Side-chain swaps in a minibinder against signal peptidase I

The target is signal peptidase I, possibly just one domain of it.

Target sequence: MLPFGRFRVADGSMEPTLRAGDHVLVYRWAYRRTRPRSGDVVVLRDPEDADRYLVKRVAETKPPDRVVVLGDNRAASRDSRHFGLVGVGSIVGKVVVRARG

Starting binder: DDVEDFEDFDEDFSVVDWNVDDDEFDENDDSRLVFALADDDNIVIAFLVLKNGDLFLRVRLRNGDIVEVPISKEDRREFIRMLRRLARRRR

Computed backbone of the complex, before any changes:
Amino acid sequence: MLPFGRFRVADGSMEPTLRAGDHVLVYRWAYRRTRPRSGDVVVLRDPEDADRYLVKRVAETKPPDRVVVLGDNRAASRDSRHFGLVGVGSIVGKVVVRARG
Amino acid sequence: DDVEDFEDFDEDFSVVDWNVDDDEFDENDDSRLVFALADDDNIVIAFLVLKNGDLFLRVRLRNGDIVEVPISKEDRREFIRMLRRLARRRR
Repeated sequence: MLPFGRFRVADGSMEPTLRAGDHVLVYRWAYRRTRPRSGDVVVLRDPEDADRYLVKRVAETKPPDRVVVLGDNRAASRDSRHFGLVGVGSIVGKVVVRARG
Repeated sequence: DDVEDFEDFDEDFSVVDWNVDDDEFDENDDSRLVFALADDDNIVIAFLVLKNGDLFLRVRLRNGDIVEVPISKEDRREFIRMLRRLARRRR
């Protein structure tokens, strides 16, 4: 109904920015009319398993509709270093609120 | 999974008070829409706030911090339409 979703952070791939147990509010309409920018934190469908969700930071944009995403915890993150560019269409939305668990 | 979906966010949602009419909106009016996001963990209350023609989602966290999320002018009309729809479905 509303263009917001709540997700719970389940692992440490975004430490220290997000920790397991944190909740995030995701704005699903963030990219309907604008493109992602470097630095945005996003929830996306896992390119290797569409039933799973990842949270990553946009490190680089590749016009018209691709991005490089990386976890803030480089050693503990599976991200574009492993699965390459991500289409903007796989992004669920932009993380706009972080609530510490 | 890096994150787990709490897909039921809308089901915890109640429209407590809303007083915004898209056709009657005054850009210079500091009017307020109020709806509650019920959350027993860390997100307590969210409001829609209009300031000088700009619409924000204002979120009050359990620790007292306030976060405002801007909602674009293009998204505003659809968001208000959705809120009106939700308000009409009350039982």

All structures and binding effects here were predicted by computer, and none was measured.

1. Computationally, the binder carrying F79Y bound less well than the starting design. Binder Phe79, on the helix, had rested against target Pro3, Phe4 and Trp29. The variant could not be placed reliably, but the added hydroxyl may have been a poor fit for this nonpolar patch.

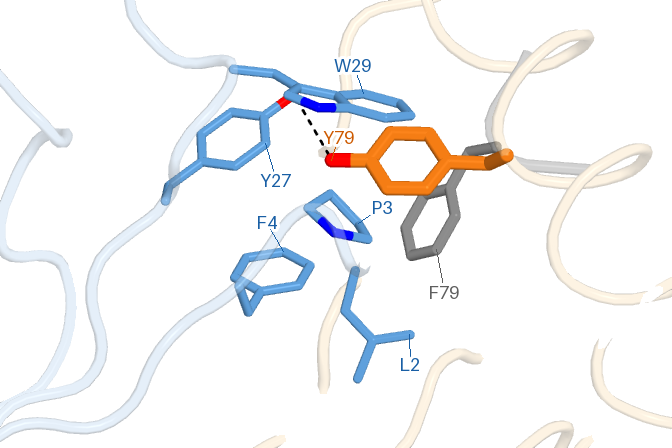
F79Y beside target Pro3, Phe4 and Trp29, with the old side chain gray, the new one orange and target residues blue. These views use one predicted model apiece and draw its polar contacts as dashes; the text goes by what most predictions agree on, which may be fewer bonds.

2. The E74Q swap seemed to do little to predicted binding and was not kept. Binder Glu74 had lain against target Arg33 without a salt bridge, so its charge may have been dispensable. The variant's pose was uncertain, which left that reading tentative.

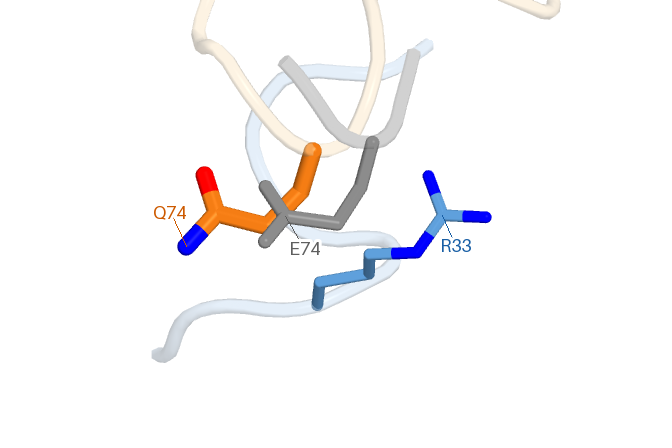
E74Q with target Arg33.

3. For V59I, the computed verdict was favorable, and it became the best design so far. Both side chains touched target Val97 from a binder strand, and the extra carbon of isoleucine plausibly filled that hydrophobic contact better. Binder Leu61 also reached Val97 and binder Val69 reached target Tyr27, while some contacts with target Met1 and Leu2 dropped away.

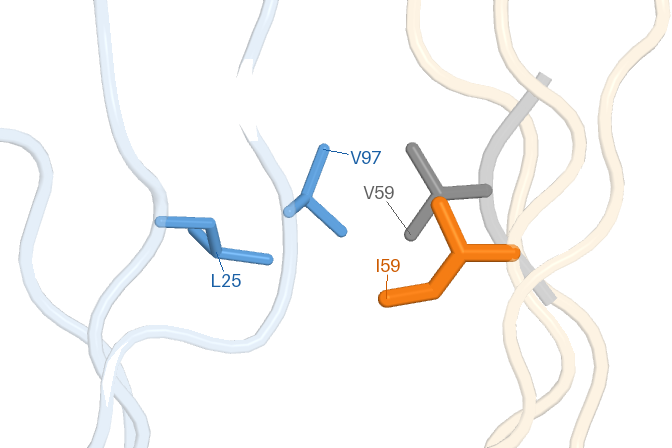
V59I near target Leu25 and Val97.

4. With I71F/S72R, a great deal of predicted affinity was lost. Binder Ile71 had leaned on target Tyr27, and binder Ser72 had grazed target Arg33. No dependable pose emerged. A bulky ring could have crowded Tyr27, or the new arginine could have repelled Arg33, but the swaps were not separated.

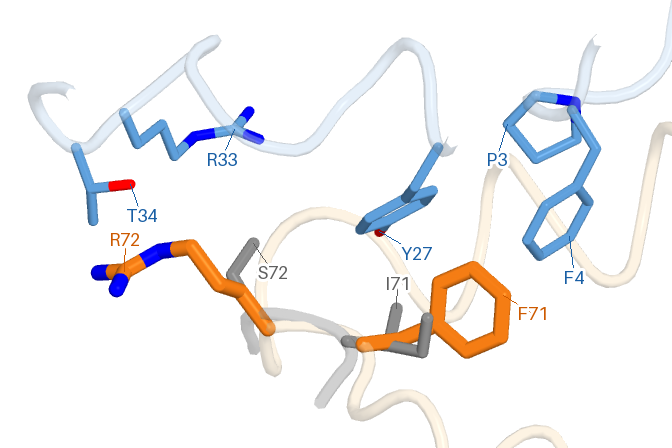
I71F/S72R near target Phe4, Tyr27 and Arg33.

5. Carrying D8L/E78D, the binder was predicted to be weaker than the best design so far. Binder Asp8 had no steady partner, and leucine only brushed target Phe4. Like the glutamate before it, binder Asp78 touched target Trp29 and formed a salt bridge with Arg32. The shorter acid may have been strained, but the contacts did not explain the drop.

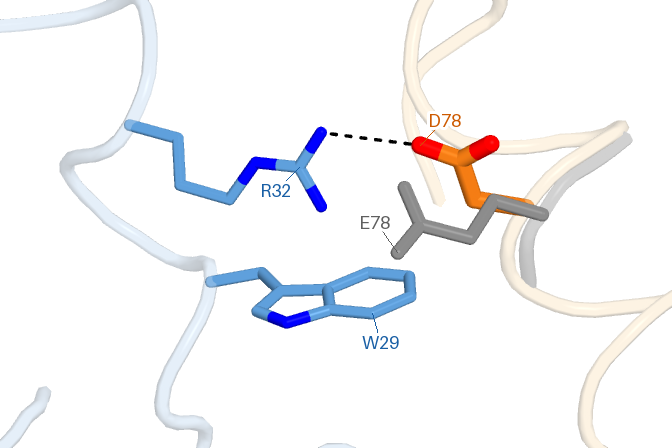
E78D with target Trp29 and Arg32.

6. In the model, F9W/D12S bound comparably to the best design so far and was set aside. Binder Phe9 had touched target Arg6, whereas tryptophan spread across Phe4, Gly5, Arg6 and Leu25 and hydrogen-bonded to the Phe4 backbone. Binder position 12 went from no steady contact to skimming Arg6. The broader footprint brought no net benefit.

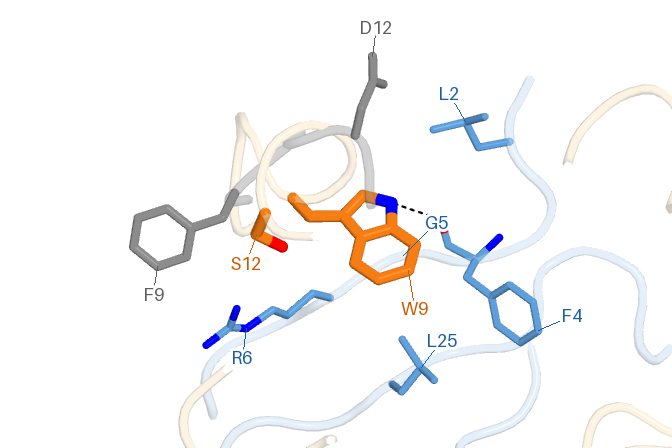
F9W/D12S near target Phe4, Gly5, Arg6 and Leu25, with the old binder overlaid on the new pose.

7. The F13Y/F79Y pair seemed to hurt predicted binding badly. Binder Phe13 had no steady contact at this stage, while Phe79 still sat against target Pro3, Phe4 and Trp29. The resulting pose was unreliable. The loss agreed with variant 1, although Tyr13 may have contributed too.

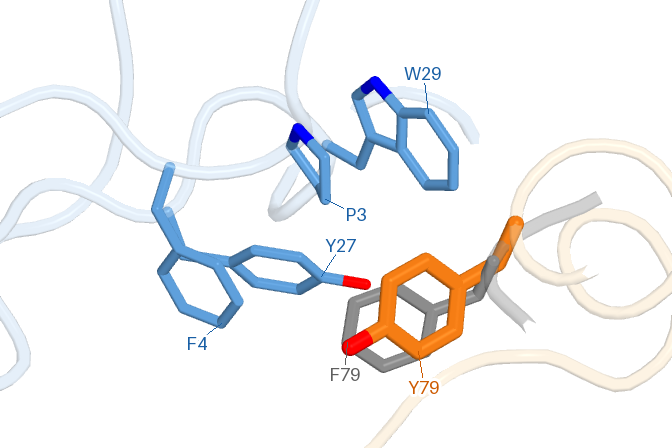
F79Y near target Pro3, Phe4, Tyr27 and Trp29.

8. For D1Q, the computed verdict was neutral, and the swap was not kept. Binder Asp1 had no stable partner in the best design so far, and glutamine only grazed target Asp11 and Tyr53. Apparently there was little to lose in this pose.

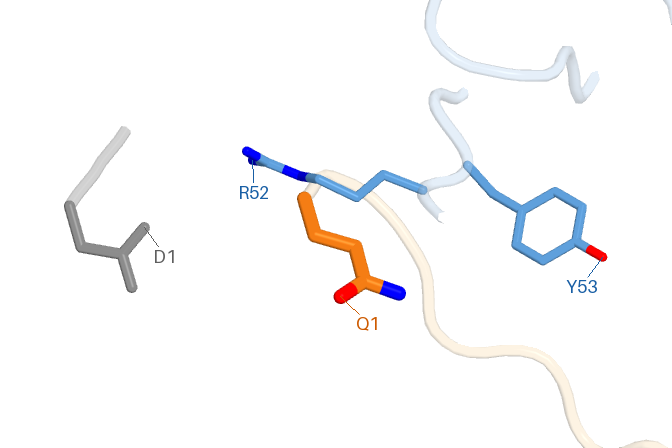
D1Q near target Arg52 and Tyr53, with the old binder overlaid on the new pose.

9. With E4L/D8E/S72N, predicted affinity was neither gained nor lost, so none was kept. Binder Glu4 had just reached target Ala10, and leucine settled against Ala10 and Val55. Binder position 8, previously unengaged, brushed target Arg28, while Asn72 met target Arg33 more fully than serine had. These additions were either minor or offset by other costs.

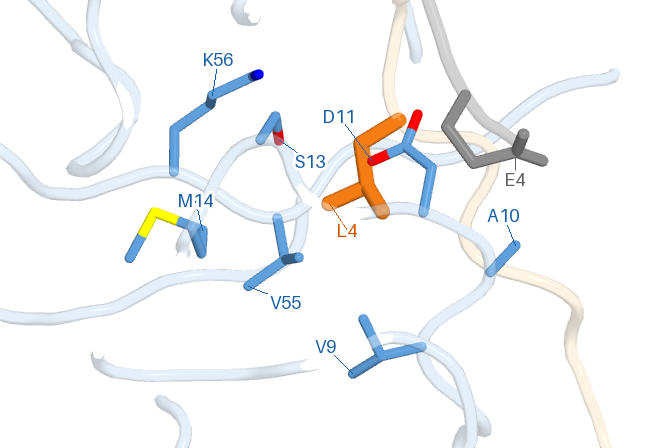
E4L near target Ala10 and Val55.

10. Carrying F6L/A36P, the binder was predicted to be stronger and became the best design so far. Binder Phe6 had touched target Arg8; leucine lay along Arg6, Phe7 and Arg8 and made a backbone-to-backbone hydrogen bond with Arg6. The smaller side chain may have let the two chains pair more closely. Binder Pro36 grazed Arg6, where alanine had no steady contact, and could also have mattered by stiffening its strand. Elsewhere, binder Asp8 and Leu37 gained polar links to Arg6, and binder Phe35 reached target Leu25.

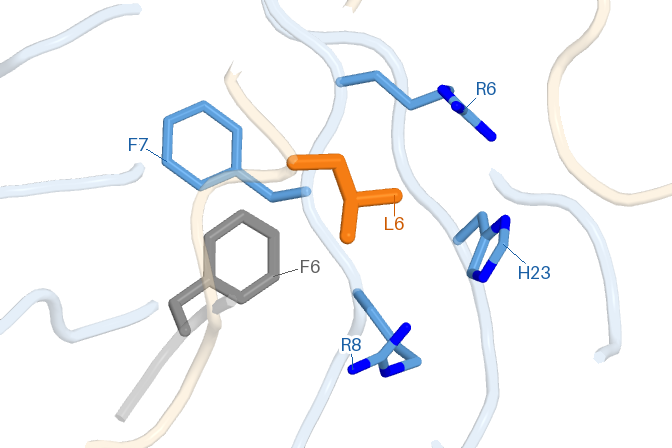
F6L beside target Arg6, Phe7 and Arg8, with the old binder overlaid on the new pose.

11. Computationally, V3Y/V69L bound less well than the best design so far. Binder Val3 had nestled among target Phe7, Arg8, Val9, Val43, Tyr53 and Val55, with a backbone bond to Tyr53. Tyrosine touched only Arg52, and neighboring binder Asp2 lost its backbone bonds to target Ala10 and Tyr53. This suggested a ring too large for the pocket. However, binder position 69 also changed partners, keeping target Tyr27 but trading Val96 for Phe4.

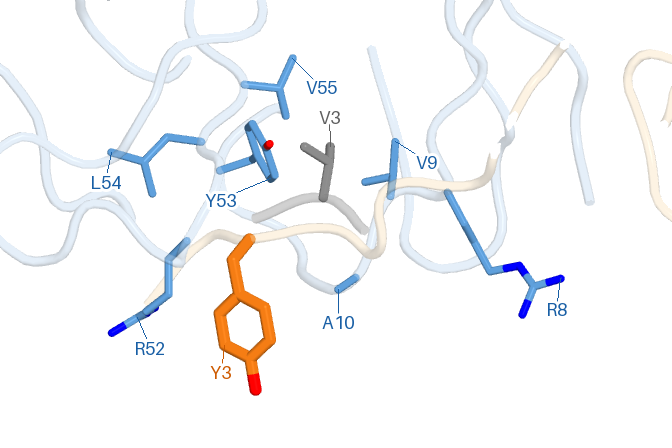
V3Y near target Val9, Arg52, Tyr53 and Val55.

12. The F35A/P36E pair seemed to hurt predicted binding. Binder Phe35 had covered target Leu25 and binder Pro36 had skimmed target Arg6, but neither replacement held a contact. Binder Asp8 and Leu37 also let go of Arg6, although binder Asp39 gained a salt bridge there. Losing hydrophobic cover, the proline's rigidity or both could have been responsible.

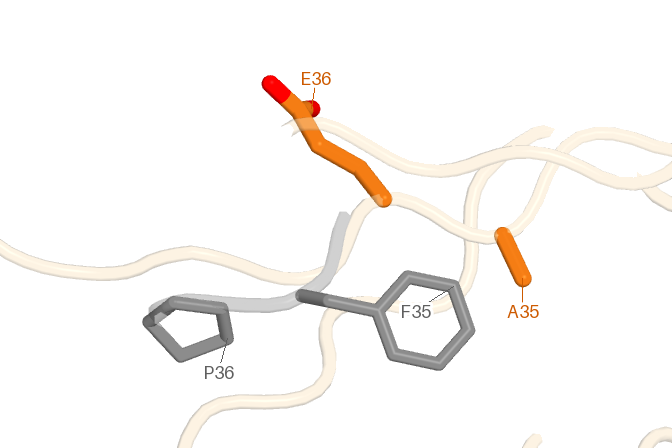
F35A/P36E, with the old binder overlaid on the new pose and no target residue close enough to draw.

13. For F9S/F35L, the computed verdict was neutral, and the pair was not kept. Binder Phe9 had touched target Phe4 and Leu25, while serine only brushed Leu2. Binder Leu35 kept a faint contact with Leu25, and binder Phe13 picked up Leu2. Neither replaced ring appeared essential.

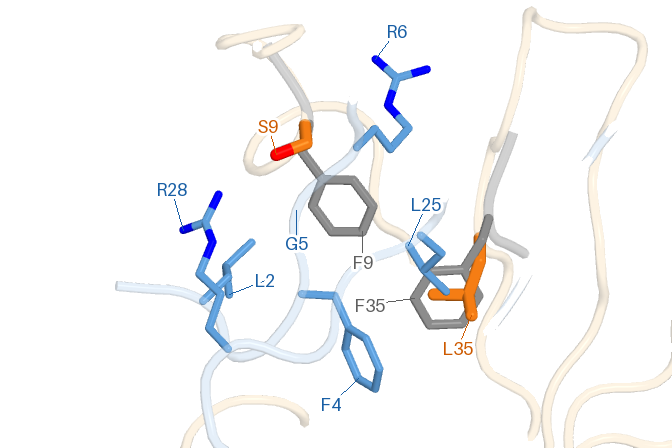
F9S/F35L near target Leu2, Phe4 and Leu25.

14. With F9H/L37E/F79K, predicted affinity fell sharply. Binder Phe9 had met target Phe4 and Leu25, and binder Phe79 had met Pro3, Phe4 and Trp29. Binder Leu37 had lain against target Arg6, His23, Leu25, Val97 and Ala99. No trustworthy pose was found. Putting charges into these largely nonpolar sites was a plausible cause, though no single swap could be blamed.

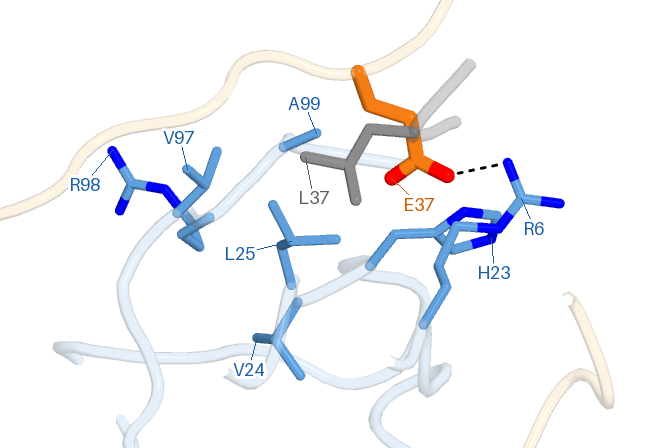
L37E near target Arg6, His23, Leu25 and Val97.

15. Carrying D5E/D8L/M82F, the binder was predicted to be stronger and became the best design so far. Binder Asp5 had touched target Phe7 and Tyr53; the longer glutamate kept Phe7, hydrogen-bonded to Tyr53 and reached Arg28 for a salt bridge. Binder position 8 traded its salt bridge with target Arg6 for contact with Phe4 and Gly5, as binder Phe9 withdrew from Phe4 and Leu25. Binder Phe82 kept methionine's contacts with target Leu2 and Pro3 but not Met1 or Trp29. The new salt bridge was an appealing explanation, but it was never isolated, and D8L had also appeared in the unfavorable variant 5.

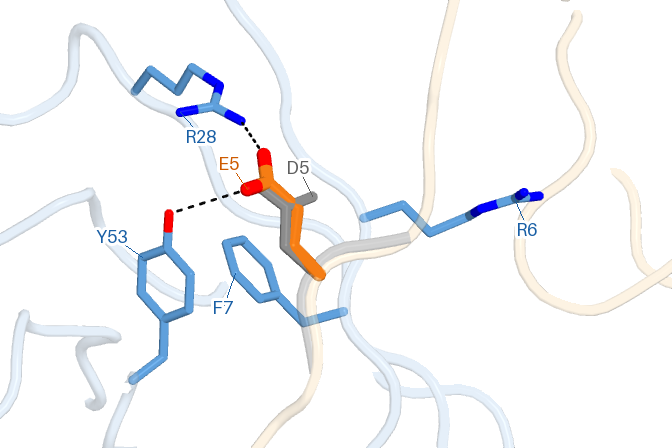
D5E with target Phe7, Arg28 and Tyr53.

16. In the model, A38S/I43L bound better and became the best design so far. Binder position 38 touched target His23 before and after, and position 43 had no steady contact either way, so direct contacts did not explain the gain. A subtle repositioning was possible: binder Phe13 reached target Leu2, Phe35 reached Phe4, and Leu6 added a hydrogen bond to Arg6 as Leu37 released it.

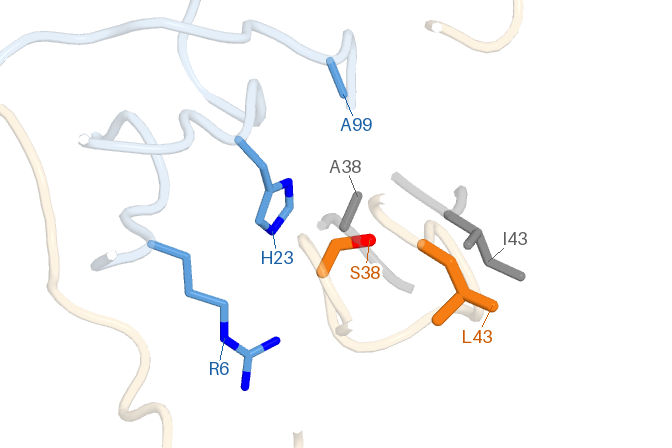
A38S/I43L near target Arg6, His23 and Ala99.

17. The D1Q/L61Q pair seemed to hurt predicted binding and was dropped. Unlike in variant 8, binder Asp1 now had a salt bridge with target Arg52, which glutamine reduced to simple contact. Binder Gln61 still touched target Val97 and added a hydrogen bond to the Arg98 backbone. The missing charge, or a polar group replacing leucine beside Val97, may have outweighed that bond.

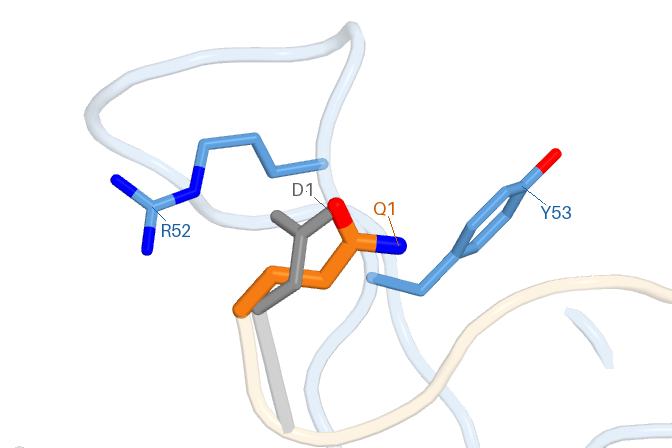
D1Q near target Arg52 and Tyr53.

The overall best was variant 16, which carried D5E/F6L/D8L/A36P/A38S/I43L/V59I/M82F. It had a confidently modelled interface and was predicted to bind far better than the starting design.

Final binder: DDVEELELFDEDFSVVDWNVDDDEFDENDDSRLVFPLSDDDNLVIAFLVLKNGDLFLRIRLRNGDIVEVPISKEDRREFIRFLRRLARRRR

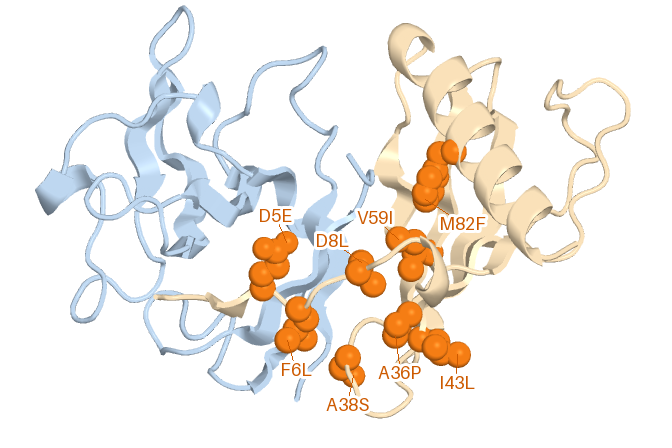
The final complex, with the target pale blue, the binder pale orange and side chains that differ from the start as orange spheres.

The predictions favor a binder whose first residues pair backbone to backbone with the target around Arg6, Arg8, Ala10 and Tyr53, with a compact valine at binder position 3 and leucine at 6. They also favor hydrophobic cover: Phe79 and Phe82 over the target's Leu2 to Phe4 stretch, Leu37 and a sizeable nonpolar residue at 35 beside target Leu25, and Ile59 and Leu61 against target Val97. In the best model, binder acids meet the target's basic residues: Asp1 with Arg52, Asp2 with Lys56, Glu4 with Arg8, Glu5 with Arg28, Asp39 with Arg6, and Asp75 and Glu78 around Arg32 and Arg33. Binder position 9 appears tolerant.

The predictions argue against tyrosine at binder position 79. Less certainly, because those swaps came in groups, they also disfavor bulky rings at 3 and 71, arginine at 72, alanine at 35, and polar or charged side chains at 37, 61 and 79.